Mutating a nanobody against a sulfur carrier protein

The target is the molybdopterin synthase sulfur carrier subunit from Aeromicrobium.

Target sequence: MTRIRLFAAARHSVGRAEFGLEELDLNDPTTVGAIIEALSGYAPGARRVLEGCSVLVDGERRSSGGRVEGAQTVDLLPPFAGG

Starting nanobody, numbered sequentially along the chain: QVQLQESGGGLVQPGGSLRLSCAASGLDINTALMSWYRQAPGKERELVATTIGLGSYAQYADSVKGRFTISRDNAKNTVSLQMNSLKPEDTAVYYCNLDVPSYYDSAEYWGQGTQVTVSS

Folding the sequences together gives this model.
Amino acid sequence: MTRIRLFAAARHSVGRAEFGLEELDLNDPTTVGAIIEALSGYAPGARRVLEGCSVLVDGERRSSGGRVEGAQTVDLLPPFAGG
Amino acid sequence: QVQLQESGGGLVQPGGSLRLSCAASGLDINTALMSWYRQAPGKERELVATTIGLGSYAQYADSVKGRFTISRDNAKNTVSLQMNSLKPEDTAVYYCNLDVPSYYDSAEYWGQGTQVTVSS
């Protein structure tokens, strides 16, 4: 069961820290981009924050076309703010 | 009860090195986003480096990139910050931070801080 975890500004923009992948009801194959698009509709302003996130699949960064089959976690991290 | 204990701070000359450690008890760091922050006198706390409990992800502030390395030892439940080529501008209290999401909420934990002083 794949867990989608949202950190920091990503969490605040959506209003939740975690989703199950099946809650998003996405088609196969599921990609990082599809997850971002589904979450962008959860609250006003979420899209802007989520579009800037790095996405990690089992701890490894993947681009929006990256697949998530068999992953245990998908982590959304807002852009690193160096200062 | 979750506790974070930082260690490894001290006084060092410019160009020197220190290794900070943060030992966690009461939770498994492989479930956490782990970060080092620092705060210099009169300044706001700033994010220095971040890693996640599994995988190879790490990110750094531009001011420390190439000089600092964050690492973790899941068996010892410890996250570390290797600081090389230290500069006076790195002088600050360094804090360990762990963020652990749960379904509708998250738990964030902070250590007490360890002082790093870089002076000639």

All structures and outcomes here are computed predictions, not experimental measurements.

1. Is P101W + Y104W predicted to bind more strongly than the starting baseline? In the binder's CDR3, P101 rests on target R5 and F7, and Y104 on target R16. Result: No, it appears to bind far more weakly. No reliable pose emerges, perhaps because two bulky indoles cannot fit.

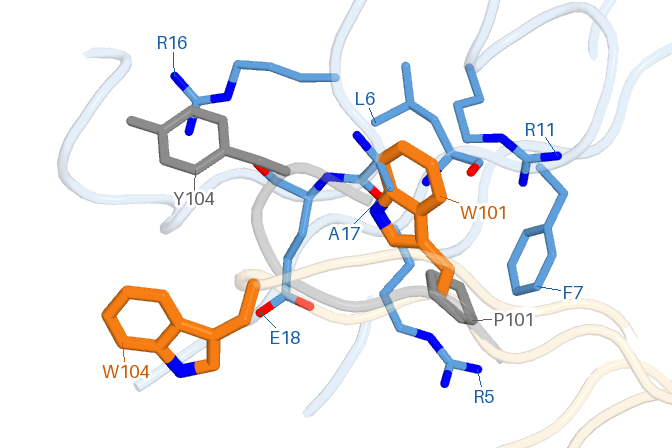
P101W + Y104W laid onto the earlier pose near target R5, F7 and R16, with old side chains gray, new ones orange and target residues blue. The close-ups each come from a single predicted structure, whose polar contacts are dashed; some don't hold up in repeat predictions, and the text doesn't count them.

2. Does D105N improve, impair or maintain predicted binding? D105 in CDR3 only grazes target A17. Result: It likely maintains binding, and the baseline stays. Asparagine makes the same faint contact, suggesting that this charge matters little.

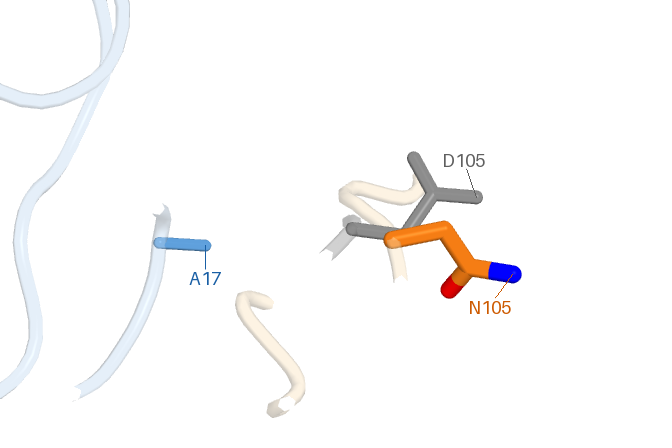
D105N beside target A17.

3. Is G55Y + Y103G expected to bind less or more avidly? G55 in CDR2 skims target D58, G59 and E60, while Y103 in CDR3 contacts and hydrogen-bonds to target R16 and E18. Result: More avidly in the model, making this the baseline. Y55 lies against target D58 and G59, and G103 has no stable contact. Binder D99 gains a hydrogen bond to the target A8 backbone, while binder T31, I52 and S56 lose contacts. The new ring may outweigh the losses, but this mutant cannot separate the two mutations.

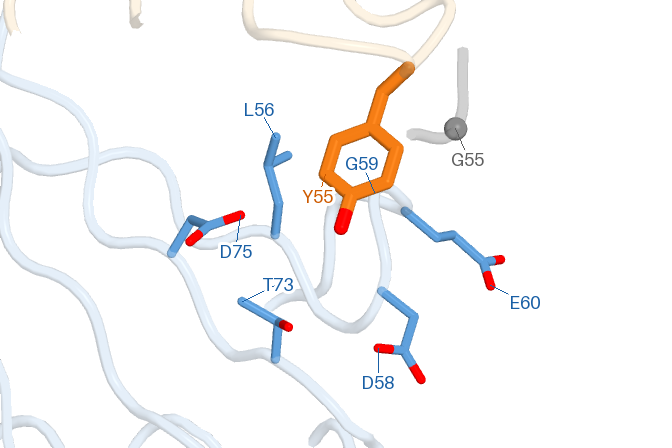
G55Y near target D58, G59 and E60.

4. Any binding benefit from I52Y + Q59T? In CDR2, I52 touches target F7 and D75, while Q59 hydrogen-bonds to target R61 and meets F80. Result: None, the pair is a large predicted liability. The mutant finds no convincing placement. Tyrosine may be too large at 52, or threonine too short at 59.

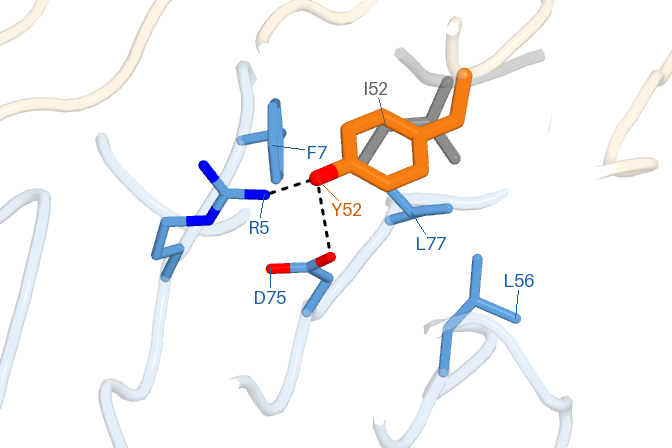
I52Y near target F7, L56 and D75.

5. Is D99N + P101R predicted to bind more strongly? In CDR3, D99 forms a salt bridge with target R11, bonds to the A8 backbone and touches F7, while P101 meets target R5. Result: No, it appears far weaker. No dependable pose forms. Removing an acid and adding arginine near target arginines plausibly spoils the charge match.

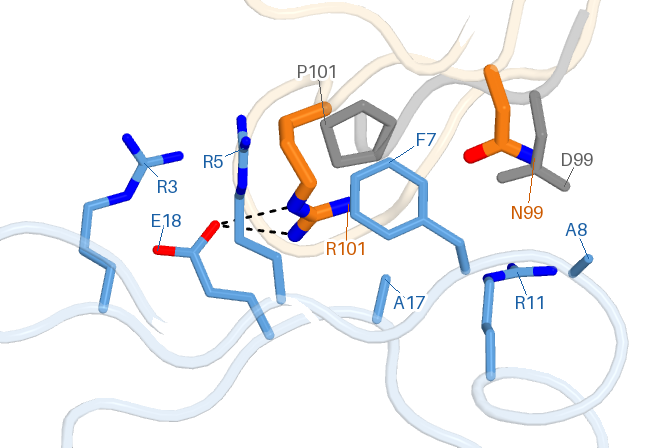
D99N + P101R near target R5, F7, A8 and R11.

6. Does Y55M improve, impair or maintain predicted binding? Binder Y55 covers target D58 and G59. Result: It likely impairs binding. Methionine keeps only the G59 contact, suggesting that a flat ring covers this target loop better than a flexible chain.

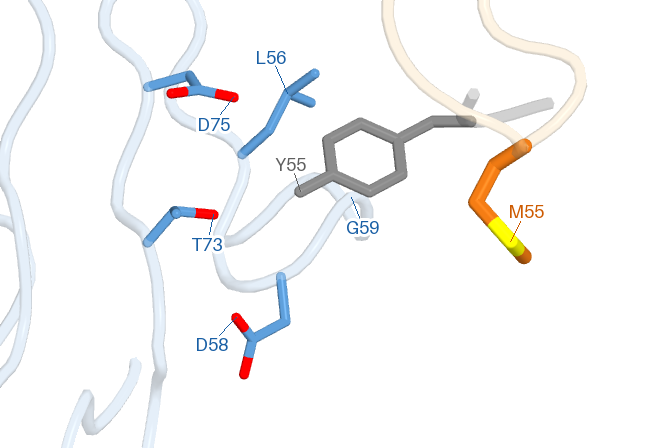
Y55M beside target D58 and G59.

7. Is Y55G + D99E expected to bind less or more avidly? Binder Y55 lies on target D58 and G59, and binder D99 engages target F7, A8 and R11. Result: About equally in the model, so the baseline stays. G55 loses most contact, but E99 preserves the salt bridge and hydrogen bond. New backbone hydrogen bonds from binder T31 and G103 to target R5 and A17, respectively, may offset the missing ring.

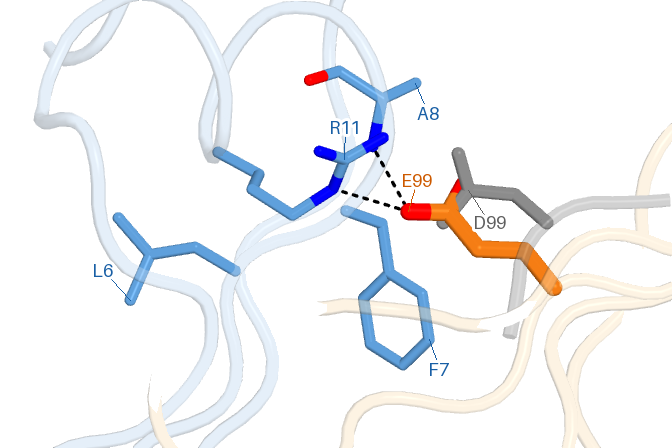
D99E near target F7, A8 and R11.

8. Any binding benefit from L33Y + D99N? L33 in CDR1 nestles against target F7, L77 and P78, and binder D99 pairs with target R11. Result: None, predicted binding is far worse. The pose is uncertain. Crowding at 33, loss of charge at 99, or both could be responsible.

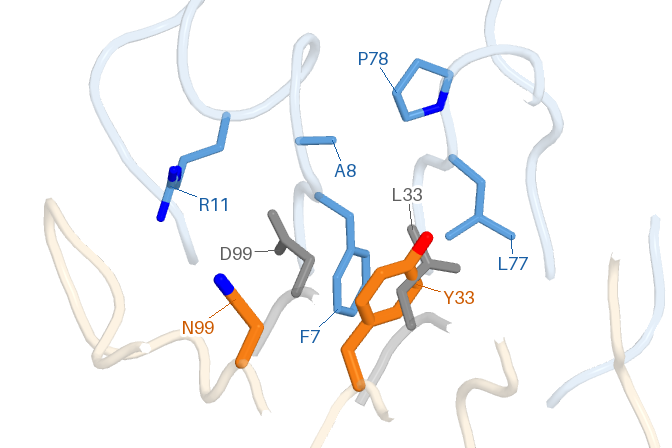
L33Y + D99N near target F7, R11, L77 and P78.

9. Is I52H + Y55F predicted to bind more strongly? In CDR2, I52 contacts target F7 and D75, and Y55 contacts target D58 and G59. Result: No, it appears much weaker. H52 hydrogen-bonds to target D75 and touches L77 but leaves F7, while F55 trades target D58 for L56. Losing nonpolar contact with F7, or losing the tyrosine hydroxyl, may cost more than the new bond returns.

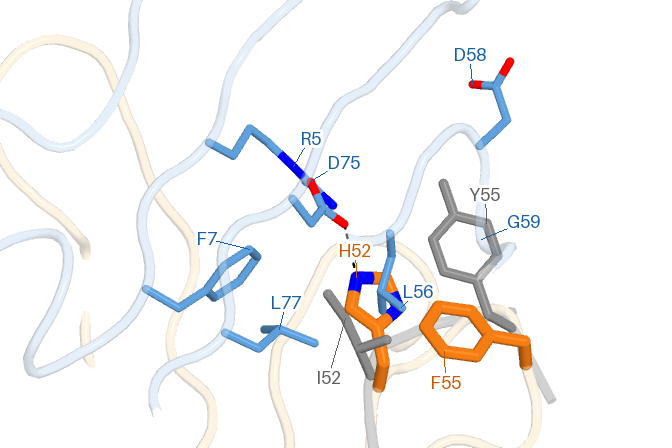
I52H + Y55F near target F7, L56, D58 and D75.

10. Does S106A improve, impair or maintain predicted binding? S106 in CDR3 has no persistent target contact in the baseline. Result: It likely improves binding and joins the baseline. Alanine settles against target R11, whose long carbon chain may suit a methyl group better than a hydroxyl.

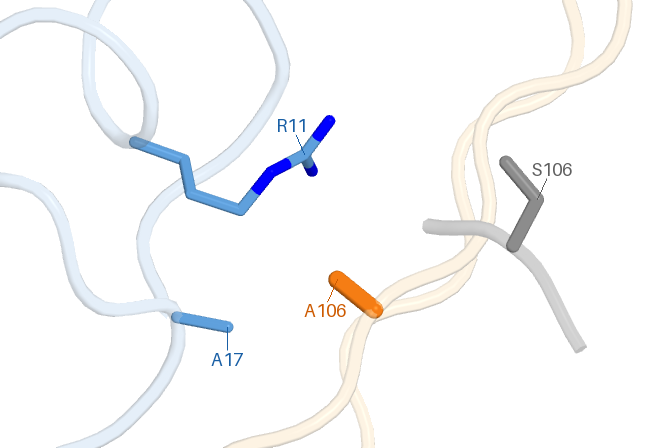
S106A near target R11 and A17, with the old binder laid onto the new pose.

11. Is D99W + G103N expected to bind less or more avidly? Binder D99 engages target F7, A8 and R11, and binder G103 now makes a backbone hydrogen bond with target E18. Result: Far less avidly in the model. The binder docks differently, with W99 at target S54 and R61 and N103 lacking stable contact. Losing the salt bridge may contribute to the move.

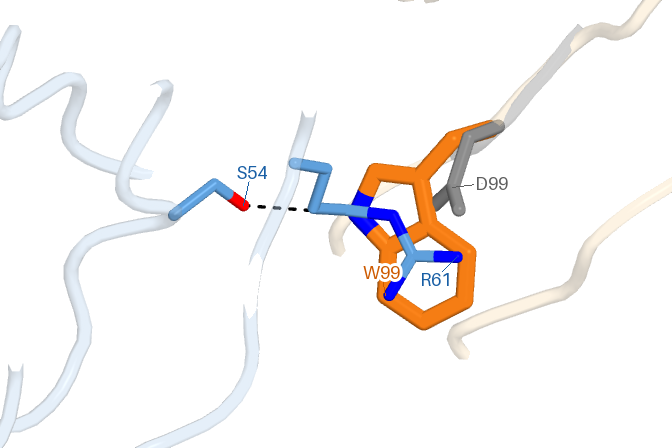
D99W near target S54 and R61, with the old binder laid onto the new pose.

12. Any binding benefit from Y55G alone? Binder Y55 rests on target D58 and G59. Result: None, it is a predicted liability. Glycine merely brushes G59, binder L33 and L47 lose target P78, and binder E108 loses its bond to target H12. Although other contacts appear, the ring seems to help seat the wider interface.

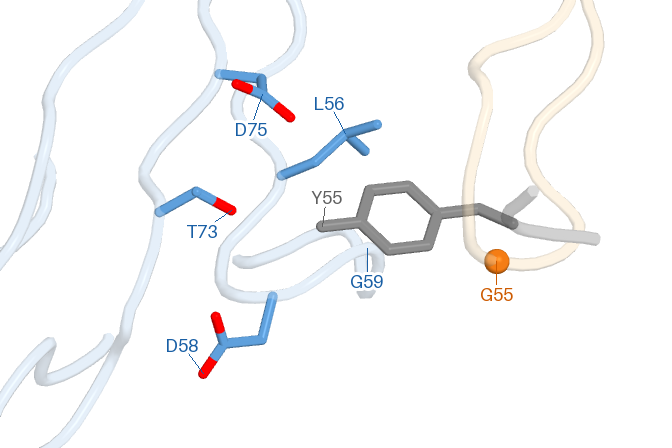
Y55G beside target D58 and G59.

13. Is Y57F predicted to bind more strongly? Y57 in CDR2 touches target L56, R61 and L77. Result: No, it appears comparable, and the baseline stays. Phenylalanine loses R61 but keeps both leucines, suggesting that the ring matters more than its hydroxyl.

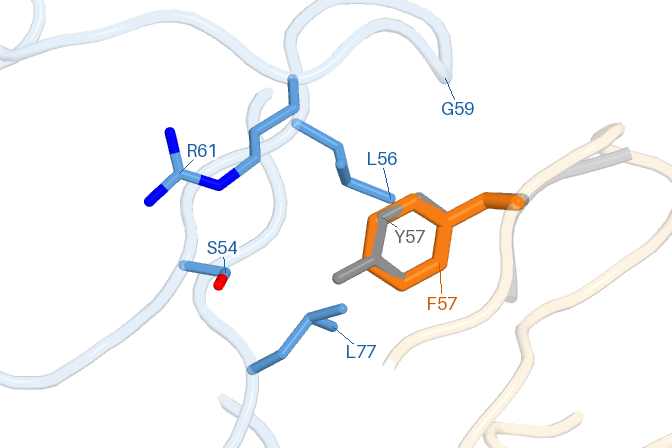
Y57F near target L56, R61 and L77.

14. Does Y57F + A107I improve, impair or maintain predicted binding? Binder Y57 meets target L56, R61 and L77, while A107 in CDR3 has no lasting contact. Result: It likely improves binding, and both mutations enter the baseline. F57 keeps the leucines, I107 makes no stable contact, and binder P101 loses target R5. Since Y57F alone is neutral, A107I or the combination seems responsible, though the contacts do not explain why.

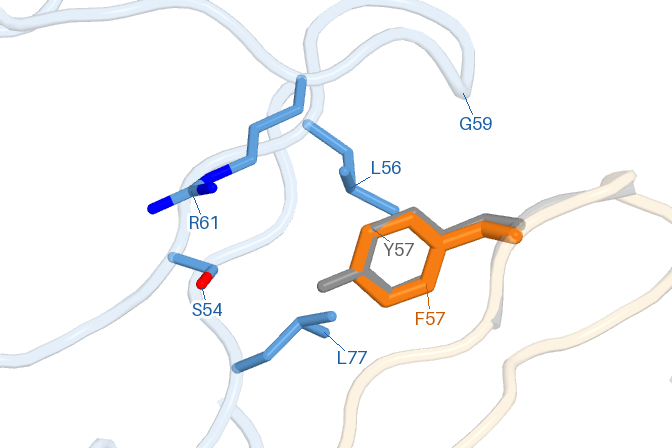
Y57F among target S54, L56, R61 and L77.

15. Is A32E + M34V expected to bind less or more avidly? Neither CDR1 residue steadily touches the target. Result: Less avidly in the model. E32 forms a salt bridge with target R5, but binder L33 and L47 lose target P78, and binder Q59 loses its bond to target S54. The bridge may draw the binder away from those contacts.

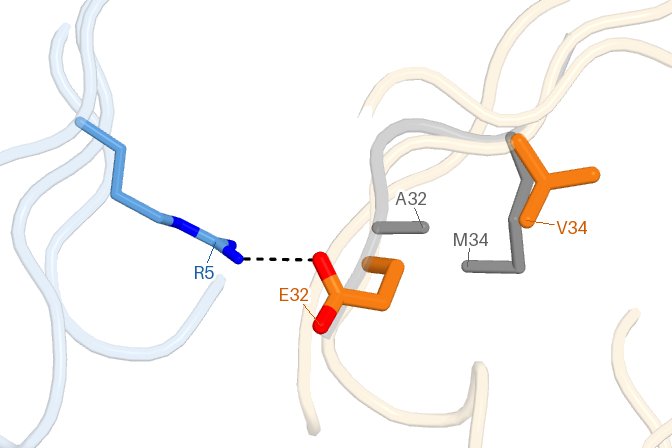
A32E + M34V near target R5, with the old binder laid onto the new pose.

16. Any binding benefit from N30S + M34V? Both CDR1 residues lack regular target contact. Result: None, the pair is a predicted liability. The contacts are unchanged and offer no explanation. An effect on loop shape is possible.

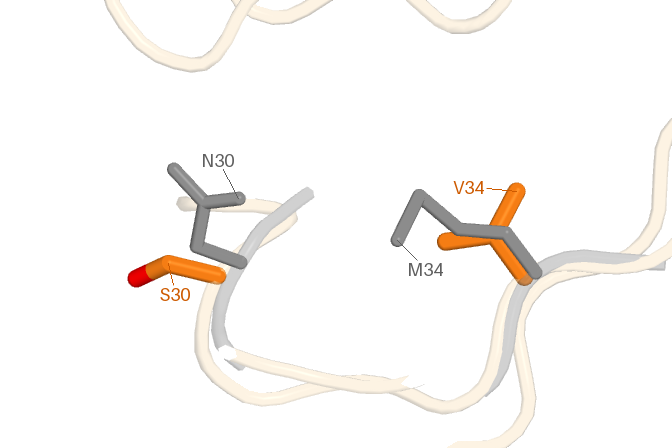
N30S + M34V, with no target residue close enough to draw.

17. Is N30S + Y55G predicted to bind more strongly? Binder N30 has no stable contact, while binder Y55 covers target D58 and G59. Result: No, it appears far weaker. G55 only skims target G59, binder L33 and L47 release target P78, and binder D99 loses its bond to target A8. Removing the ring probably contributes, as in mutant 12, but the share of N30S is unknown.

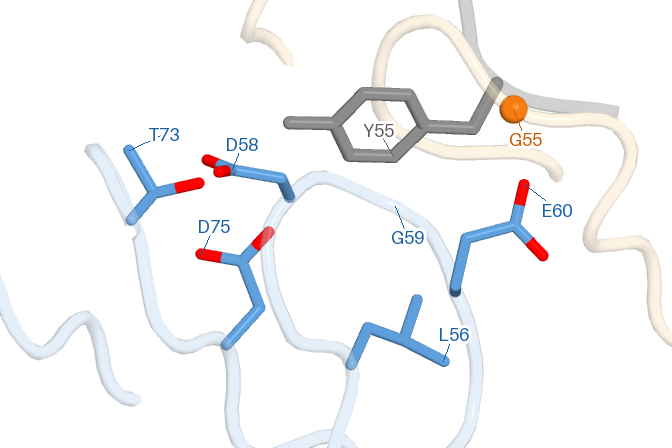
Y55G near target D58, G59 and E60.

18. Does I52L improve, impair or maintain predicted binding? Binder I52 sits against target F7 and D75. Result: It likely maintains binding and is not carried forward. Leucine keeps both contacts, consistent with its similar size and nonpolar character.

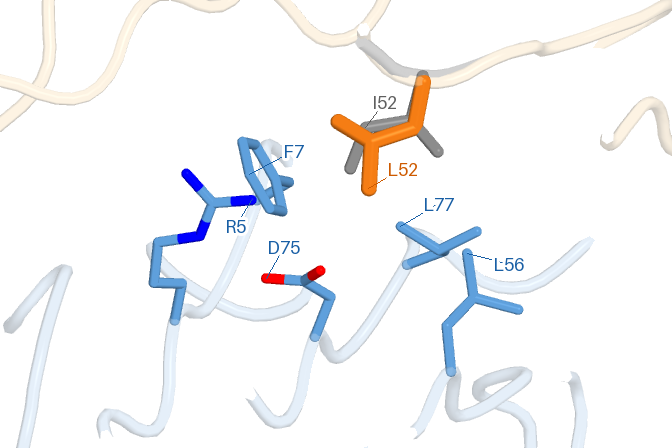
I52L beside target F7 and D75.

19. Is A32E + I52L expected to bind less or more avidly? Binder A32 has no lasting contact, and binder I52 touches target F7 and D75. Result: Less avidly in the model. E32 again pairs with target R5, L52 trades target F7 for L56, and contacts with target P78 and D58 are lost. Since I52L alone is neutral, A32E probably contributes, perhaps by shifting the binder.

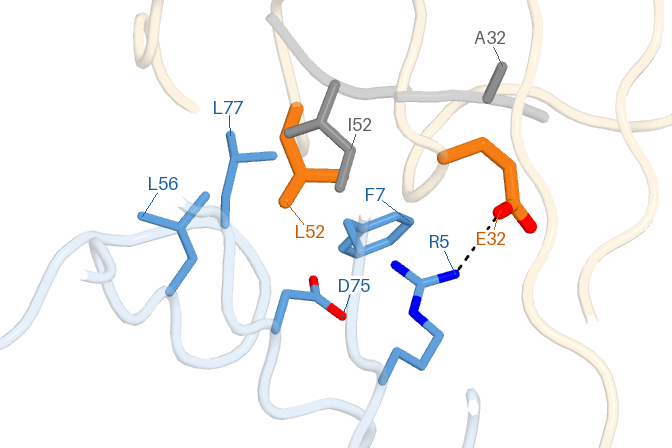
A32E + I52L near target R5, F7, L56 and D75.

The best design is mutant 14, carrying G55Y + Y57F + Y103G + S106A + A107I. It is predicted to bind far better than the start, with moderate confidence in the modelled interface.

Final sequence: QVQLQESGGGLVQPGGSLRLSCAASGLDINTALMSWYRQAPGKERELVATTIGLYSFAQYADSVKGRFTISRDNAKNTVSLQMNSLKPEDTAVYYCNLDVPSGYDAIEYWGQGTQVTVSS

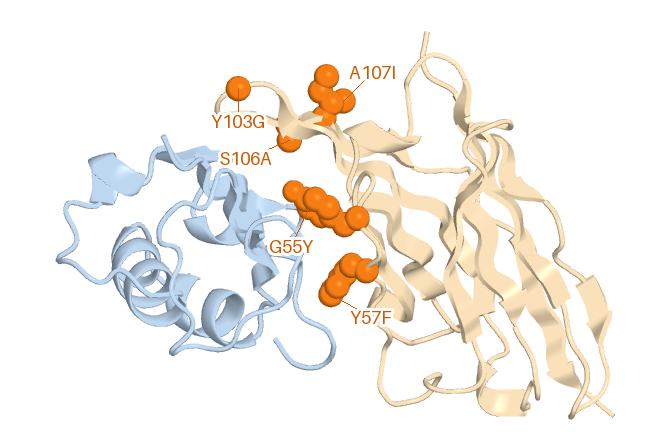
The final complex, with the target pale blue, the binder pale orange and side chains that differ from the start as orange spheres.

The predictions favor an acid at binder position 99, pairing with target R11 and bonding to the A8 backbone. Aspartate serves, and glutamate keeps those bonds in a double mutant. Binder A106 adds a small nonpolar contact with the same arginine, and binder E108 adds another salt bridge.

They also favor nonpolar cover for target F7, L56, L77, P78 and F80, supplied largely by binder L33, L47 and P101, isoleucine or leucine at 52, and an aromatic ring at 57. At binder position 55, tyrosine suits the target's D58 and G59 loop better than methionine or glycine. Binder I107 is favored alongside F57, for unclear reasons.

The predictions argue against losing the acid at 99 and, from paired mutations only, against aromatic residues at 33 or 52, bulky replacements at 101, and N30S or M34V. They also disfavor both mutants carrying A32E, whose added salt bridge comes with lost packing elsewhere.